Swap by swap: a nanobody against a DUF951 domain-containing protein

The target is a DUF951 domain-containing protein from the Terrabacteria group, and the binder is a nanobody. Residues are numbered sequentially along each chain as shown.

Target sequence: MISNDEYQLDSIVEMKKAHPCLSKSKQFKVVRLGADIKIKCLGCGNIIMLERNDFNSKVKKILKK

Starting nanobody: EVQLQASGGGLVQAGGSLRLSCAASRSLSDFDIVGWYRQAPGKQRELVASIFNDGRTEYPDSVKGRFAISRDNAENTVYLQMNSLKPEDTAVYYCNTMDFSMNEFWGQGTQVTVSS

Every structure and every binding outcome described here is computed, and none has been measured.

The first candidate carries the swap Phe31 to Leu, in CDR1 of the binder. It is predicted to show stronger binding than the starting design, so Leu31 is carried forward. The contacts do not explain this. Neither the old phenylalanine nor the new leucine has a steady contact with the target, so any benefit would have to be indirect, and the model does not show how it arises.

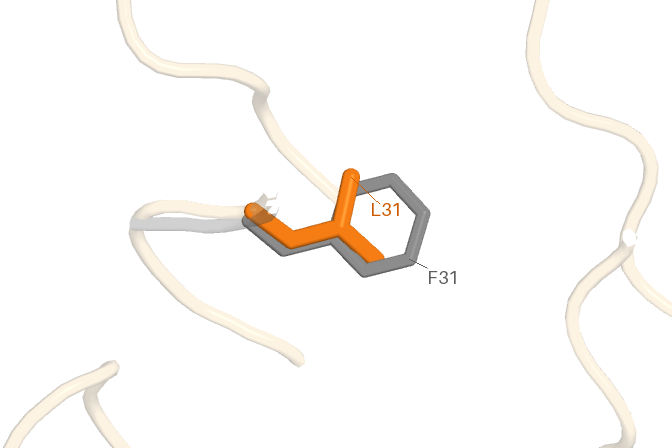
Close-up of Phe31 to Leu, with the old side chain in gray and the new one in orange; target residues would be blue, but none is close enough to be drawn. Throughout, dashed lines are the polar contacts of just the one model drawn; the description keeps to bonds found in a majority of the models.

The next candidate carries Glu58 to Val, in CDR2. The swap seems to hurt binding, by prediction, and the best design so far stays as it was. Glu58 lies against the target's Leu22 and also hydrogen-bonds to that residue's backbone. Val58 keeps the greasy contact but, having no polar group, cannot make the bond. That loss probably matters, although nearby contacts shift too: binder Tyr37 gives up its hydrogen bond to target Lys24.

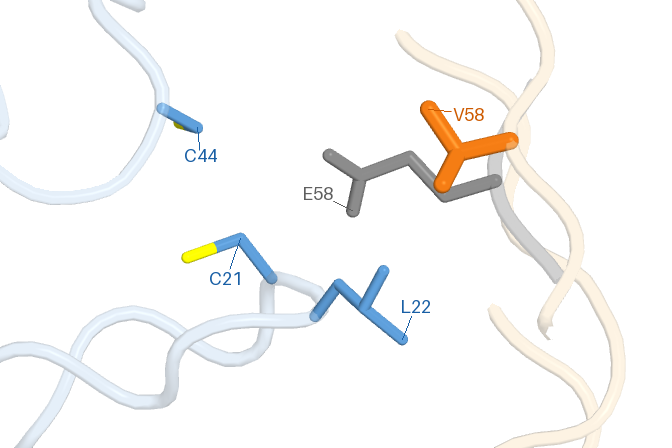
Close-up of Glu58 to Val, with target residues Cys21, Leu22 and Cys44.

Next comes Arg56 to Pro, also in CDR2. Recognition of the target is predicted to be poorer than in the best design so far, which is kept. Arg56 hydrogen-bonds to the target's Asn46, while Pro56 has no steady contact with the target at all. A likely reason is that proline's short, nonpolar ring offers nothing to pair with a polar asparagine.

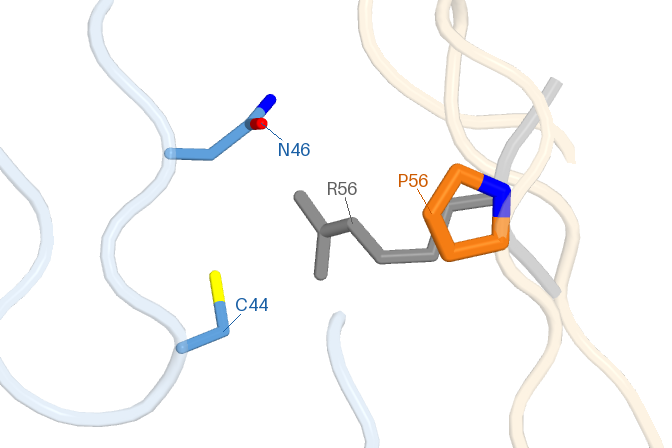
Close-up of Arg56 to Pro, with target residues Cys44 and Asn46.

The following candidate combines two CDR2 swaps, Arg56 to His and Glu58 to Ile. The binder with both is predicted to underperform the best design so far by a wide margin, and neither swap is kept. Before the change, Arg56 bonds to target Asn46, and Glu58 bonds to the backbone of Leu22. Afterward the model cannot place the binder reliably, so the new contacts cannot be read. Losing two polar anchors at once may be to blame, but the pair does not show how much each swap contributes.

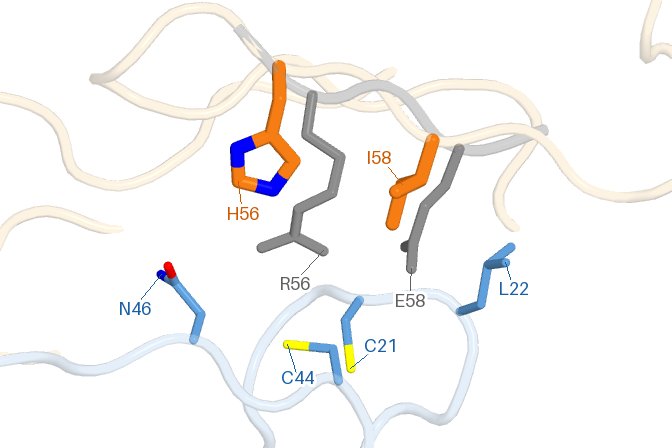
Close-up of Arg56 to His and Glu58 to Ile, with target residues Cys21, Leu22, Cys44 and Asn46.

The next candidate also has two swaps, Asp32 to Ser in CDR1 and Phe52 to His in CDR2. It is expected to fall short of the best design so far in binding the target, and is set aside. Asp32 hydrogen-bonds to the target's His19 and Asn46 and touches Ile48; Ser32 only grazes His19 and Asn46. His52 still rests against Cys44 and Asn46 but loses Cys21. Serine's shorter side chain is a plausible culprit, yet this pair alone cannot separate the two swaps.

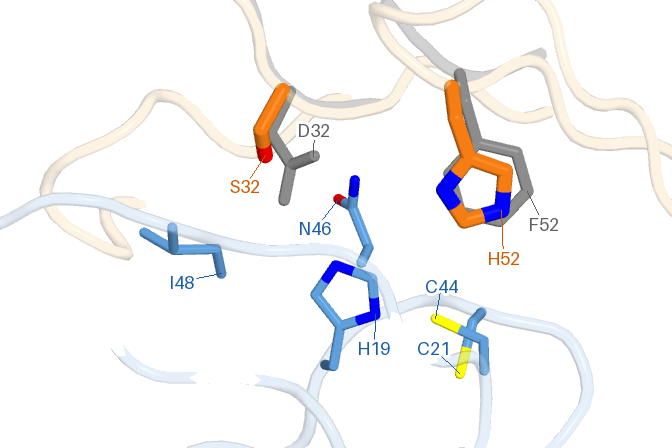
Close-up of Asp32 to Ser and Phe52 to His, with target residues His19, Cys21, Cys44, Asn46 and Ile48.

Tyr59 to Ile, near the end of CDR2, is next. With it introduced, predicted binding is left essentially unchanged, and the best design so far keeps Tyr59. The tyrosine makes only a marginal contact with the target's Leu22, and the isoleucine makes no steady contact. With so little at stake here, a neutral result is what one would expect.

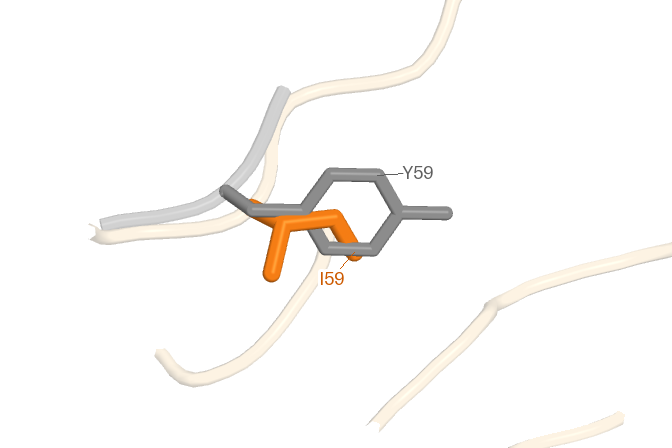
Close-up of Tyr59 to Ile, with no target residue close enough to be drawn.

Attention moves to CDR3 with Phe100 to Tyr. This candidate is predicted to show binding on par with the best design so far, and the swap is not carried forward. Both side chains lie against the target's Ile48. Tyrosine keeps the aromatic ring, and its added hydroxyl finds no steady partner on the target, which fits the lack of change.

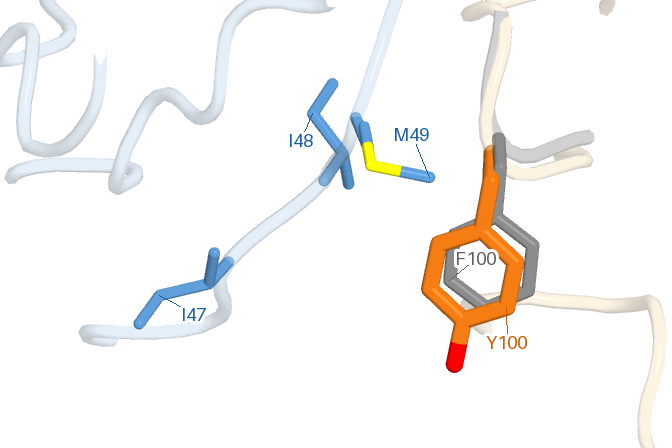
Close-up of Phe100 to Tyr, with target residues Ile47, Ile48 and Met49.

The next candidate pairs Arg56 to Glu in CDR2 with Phe100 to Leu in CDR3. Together the swaps seem to hurt binding, by prediction, and neither is kept. Arg56 loses its hydrogen bond to target Asn46, and Glu56 finds no steady contact. Leu100 gives up Ile48 and only grazes Met49 and Leu50. Leucine is smaller than phenylalanine, which may cost some contact, but the share owed to each swap remains unknown.

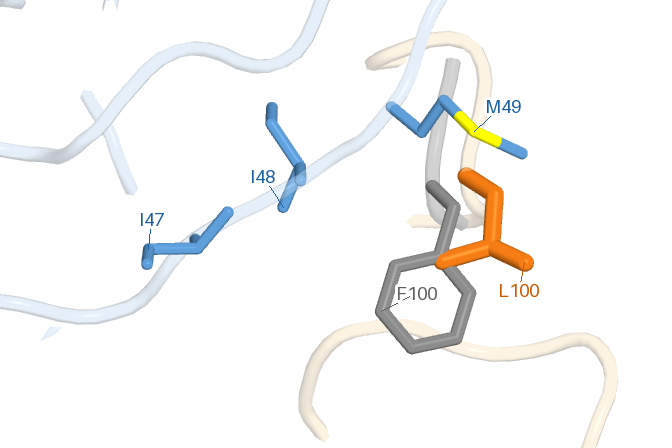
Close-up of Phe100 to Leu, with target residues Ile47, Ile48 and Met49.

Position 100 is visited again, this time with Phe100 to Met alone. Recognition of the target is predicted to equal that of the best design so far, which stays as it was. Met100 rests on target Ile48 just as Phe100 does. Methionine is long and greasy, so it can plausibly cover the same hydrophobic spot without an aromatic ring.

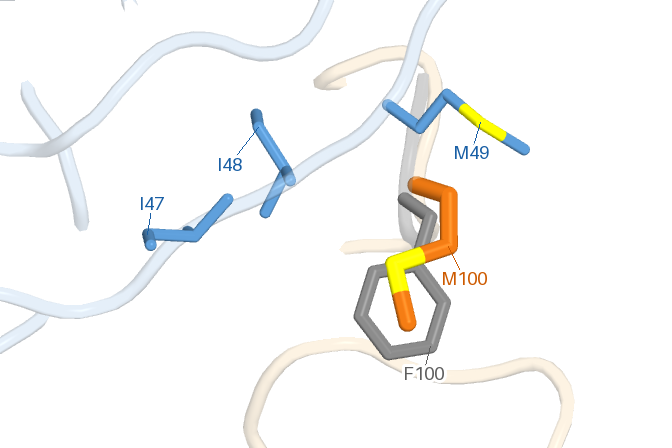
Close-up of Phe100 to Met, with target residues Ile47, Ile48 and Met49.

Asp32 to Ser now appears by itself. The binder with this swap is predicted to underperform the best design so far, and Asp32 remains. The aspartate's hydrogen bonds to target His19 and Asn46 disappear, leaving Ser32 with only slight contact with those residues and Ile48. The bond from binder Arg56 to Asn46 is lost as well. Serine is polar but short, which probably leaves it unable to do the aspartate's job.

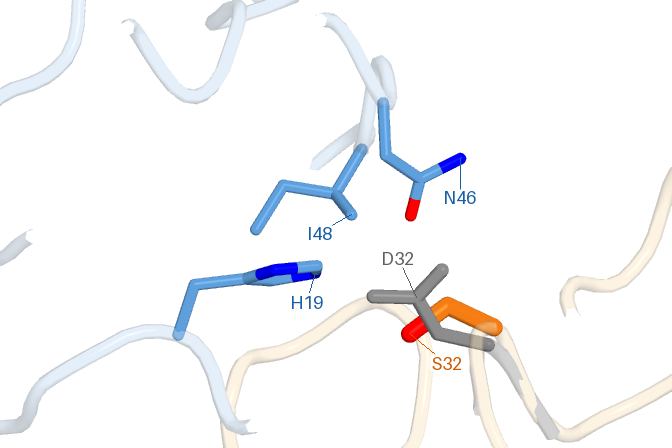
Close-up of Asp32 to Ser, with target residues His19, Asn46 and Ile48.

Asn103 to Tyr, in CDR3, follows. The candidate is expected to equal the best design so far in binding the target, and the swap is not adopted. Asn103 hydrogen-bonds to the target's Lys58; Tyr103 lies against the same lysine instead. One kind of contact seems to stand in for the other, since a large aromatic ring can rest along a lysine side chain.

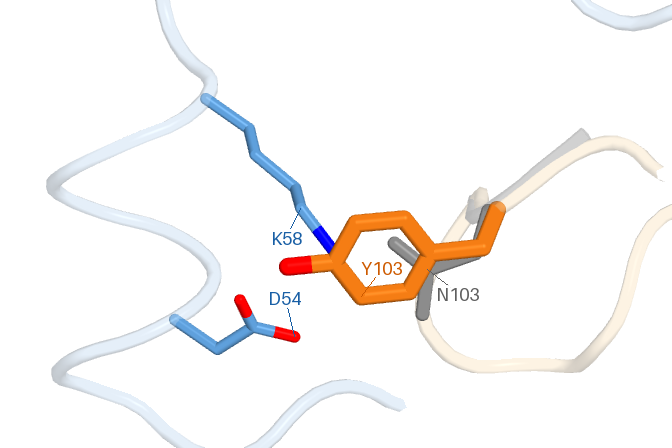
Close-up of Asn103 to Tyr, with target residues Asp54 and Lys58.

The next candidate returns to CDR1 with Asp32 to Asn. When it is introduced, predicted binding to the target is improved, and Asn32 joins the best design so far. Asparagine is almost the same size as aspartate but carries no charge. It keeps the hydrogen bonds to target His19 and Asn46 and the contact with Ile48. The listed contacts therefore do not account for the gain, especially as Arg56 loses its bond to Asn46 here too.

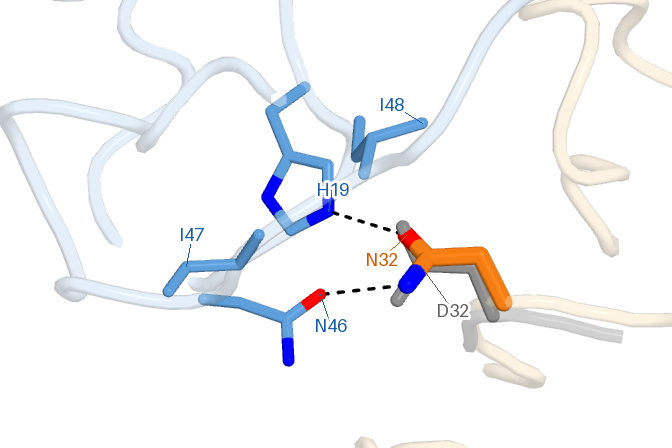
Close-up of Asp32 to Asn, with target residues His19, Asn46, Ile47 and Ile48.

Met102 to Phe, in CDR3, is built on that design. This candidate is predicted to show stronger binding than the best design so far, and Phe102 is carried forward. Met102 touches the target's Met15, Phe28 and Leu50. Phe102 keeps all three and adds Ile39, Ile48 and Lys58. The larger aromatic side chain probably helps by covering more of this mostly hydrophobic patch.

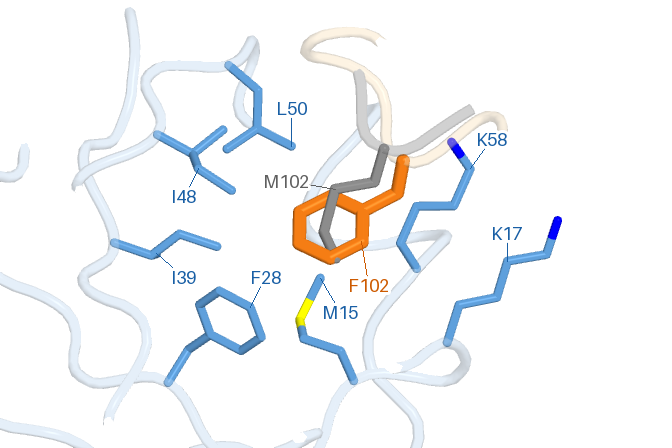
Close-up of Met102 to Phe, with target residues Met15, Lys17, Phe28, Ile39, Ile48, Leu50 and Lys58.

Next door in CDR3, the swap is Ser101 to Gly. It seems to hurt binding, by prediction, so Ser101 stays. The serine side chain hydrogen-bonds to the target's Asp54, while the backbone at this position bonds to Lys58. Gly101 keeps only the backbone bond. With no side chain, glycine cannot replace the serine's link to Asp54, which is the likely cost.

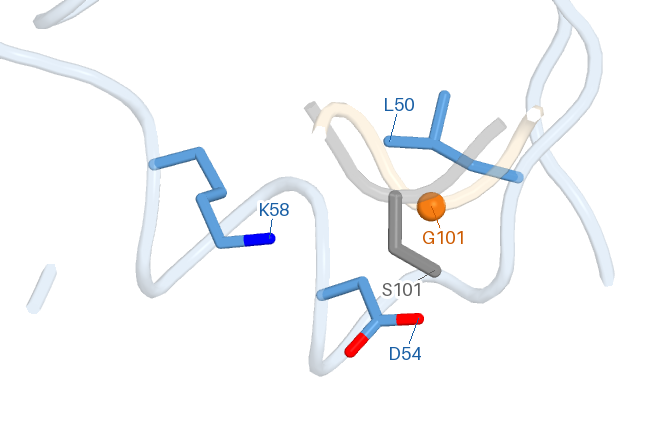
Close-up of Ser101 to Gly, with target residues Leu50, Asp54 and Lys58.

The same position is then tested with Ser101 to Thr. Recognition of the target is predicted to be far poorer than in the best design so far, which is unchanged. Thr101 also keeps the backbone bond to Lys58 and loses the one to Asp54. Threonine has a hydroxyl, as serine does, so missing chemistry is not the explanation; its extra bulk may fit badly here.

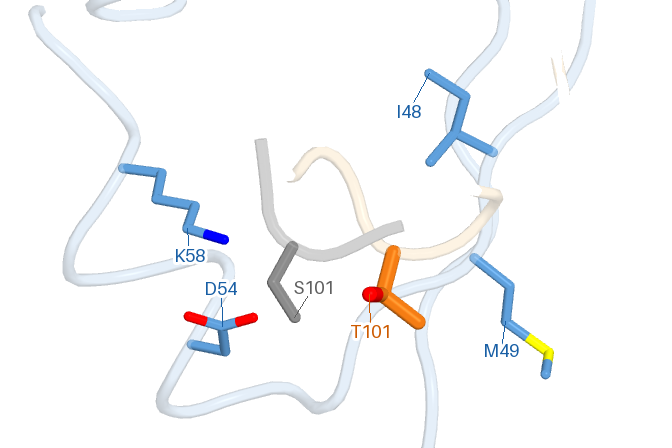
Close-up of Ser101 to Thr, with target residues Ile48, Met49, Asp54 and Lys58.

Phe102 to Leu comes next. The binder with this swap is predicted to underperform the best design so far by a wide margin, and Phe102 is retained. Leu102 still touches the target's Ile48 and Leu50 but loses Met15, Phe28, Ile39 and Lys58. Leucine is greasy enough for the site, but is probably too small to span it.

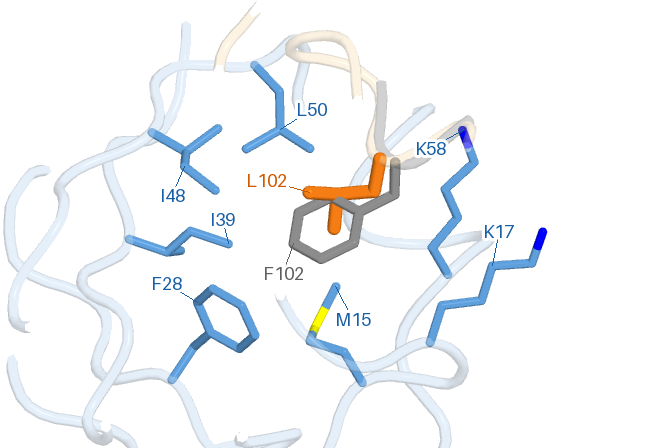
Close-up of Phe102 to Leu, with target residues Met15, Lys17, Phe28, Ile39, Ile48, Leu50 and Lys58.

The next candidate combines Phe52 to Leu in CDR2 with Glu104 to Phe in CDR3. It is expected to surpass the best design so far in binding the target, and both swaps are carried forward. Leu52 keeps contact with Asn46 but gives up His19, Cys21 and Cys44. Phe104 rests firmly on Lys17 and Pro20, which Glu104 merely grazes. The added aromatic surface may be what helps, but the two swaps are never tested apart.

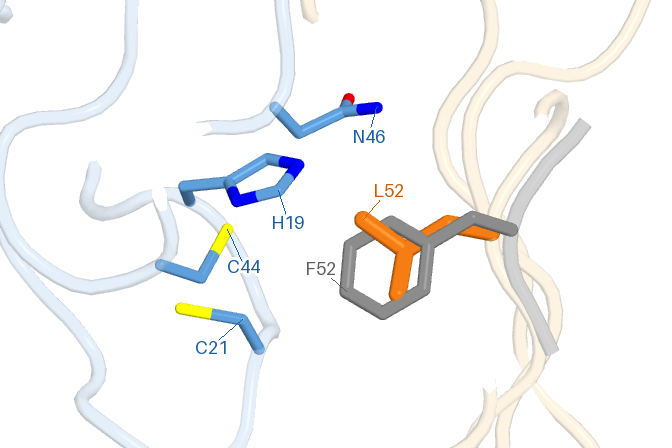
Close-up of Phe52 to Leu, with target residues His19, Cys21, Cys44 and Asn46.

Asn32 to Ile, in CDR1, follows. When it is introduced, predicted binding is greatly weakened, and Asn32 stays. The asparagine bonds to target His19 and Asn46 and touches Ile48. With Ile32 the model settles on no trustworthy placement, so its contacts cannot be compared. Isoleucine cannot form side-chain hydrogen bonds, which probably matters between two polar target residues.

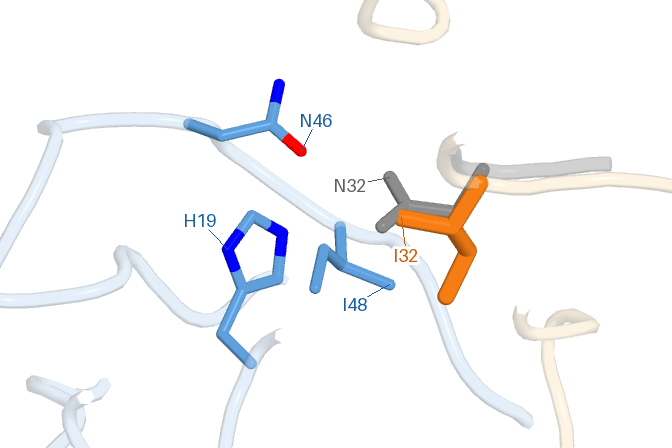
Close-up of Asn32 to Ile, with target residues His19, Asn46 and Ile48.

Another candidate pairs Leu52 to Asn in CDR2 with Phe100 to Arg in CDR3. It is predicted to show weaker binding than the best design so far, and neither swap is kept. Asn52 still touches Asn46. Arg100 loses Phe100's slight contacts with Ile48, Met49 and Leu50, leaving a backbone-to-backbone bond with Glu51. A charged side chain probably suits that greasy area poorly, though the pair cannot assign blame. Asn32 also drops its bonds to His19 and Asn46.

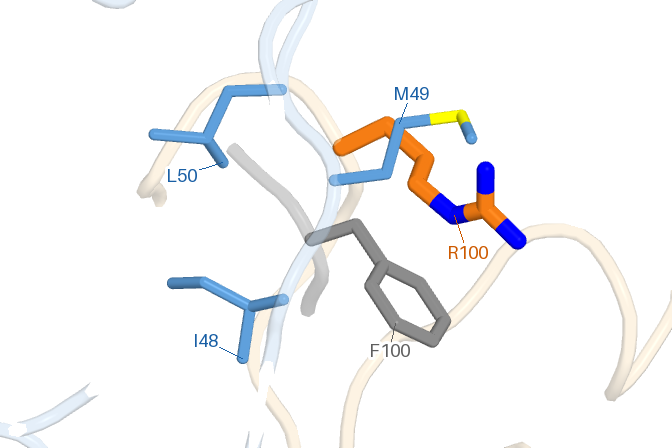
Close-up of Phe100 to Arg, with target residues Ile48, Met49 and Leu50.

With all the candidates tried, the overall best is the design carrying Leu31, Asn32, Leu52, Phe102 and Phe104. It is predicted to bind far better than the starting nanobody, and its interface is modelled with confidence.

Final nanobody: EVQLQASGGGLVQAGGSLRLSCAASRSLSDLNIVGWYRQAPGKQRELVASILNDGRTEYPDSVKGRFAISRDNAENTVYLQMNSLKPEDTAVYYCNTMDFSFNFFWGQGTQVTVSS

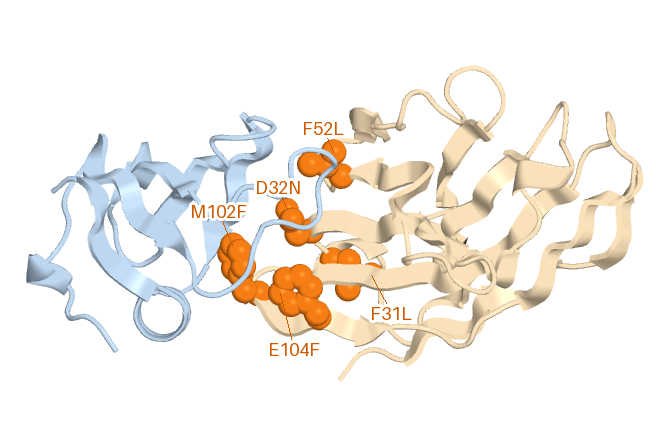
The whole final complex, with the target in pale blue, the binder in pale orange and the side chains that differ from the start as orange spheres.

What does this target want from a binder? The predictions favor a large aromatic side chain at position 102, set against Met15, Phe28, Ile39, Ile48, Leu50 and Lys58; phenylalanine is preferred over methionine, and leucine is a poor substitute. At position 32 they favor asparagine, which can reach both His19 and Asn46. Aspartate makes the same contacts but ranks lower, serine falls short, and isoleucine is best avoided.

Position 101 is best left as serine, whose small side chain bonds to Asp54; both glycine and the bulkier threonine lose that link. At position 58, glutamate is favored for its bond to the backbone of Leu22, which valine cannot make. Arginine is the safest choice at position 56, since proline does worse and histidine and glutamate appear only in weaker pairs. Its partner is not fixed, however: in the final model it bonds to the backbone of Cys44 rather than to Asn46.

Other positions are more forgiving or less certain. Phenylalanine, tyrosine and methionine perform alike at position 100, while leucine and arginine there appear only in weaker pairs. Position 103 accepts asparagine or tyrosine beside Lys58, and position 59 tolerates isoleucine. Leu52 and Phe104 are favored together, with their separate contributions unknown, and the benefit of Leu31 remains unexplained.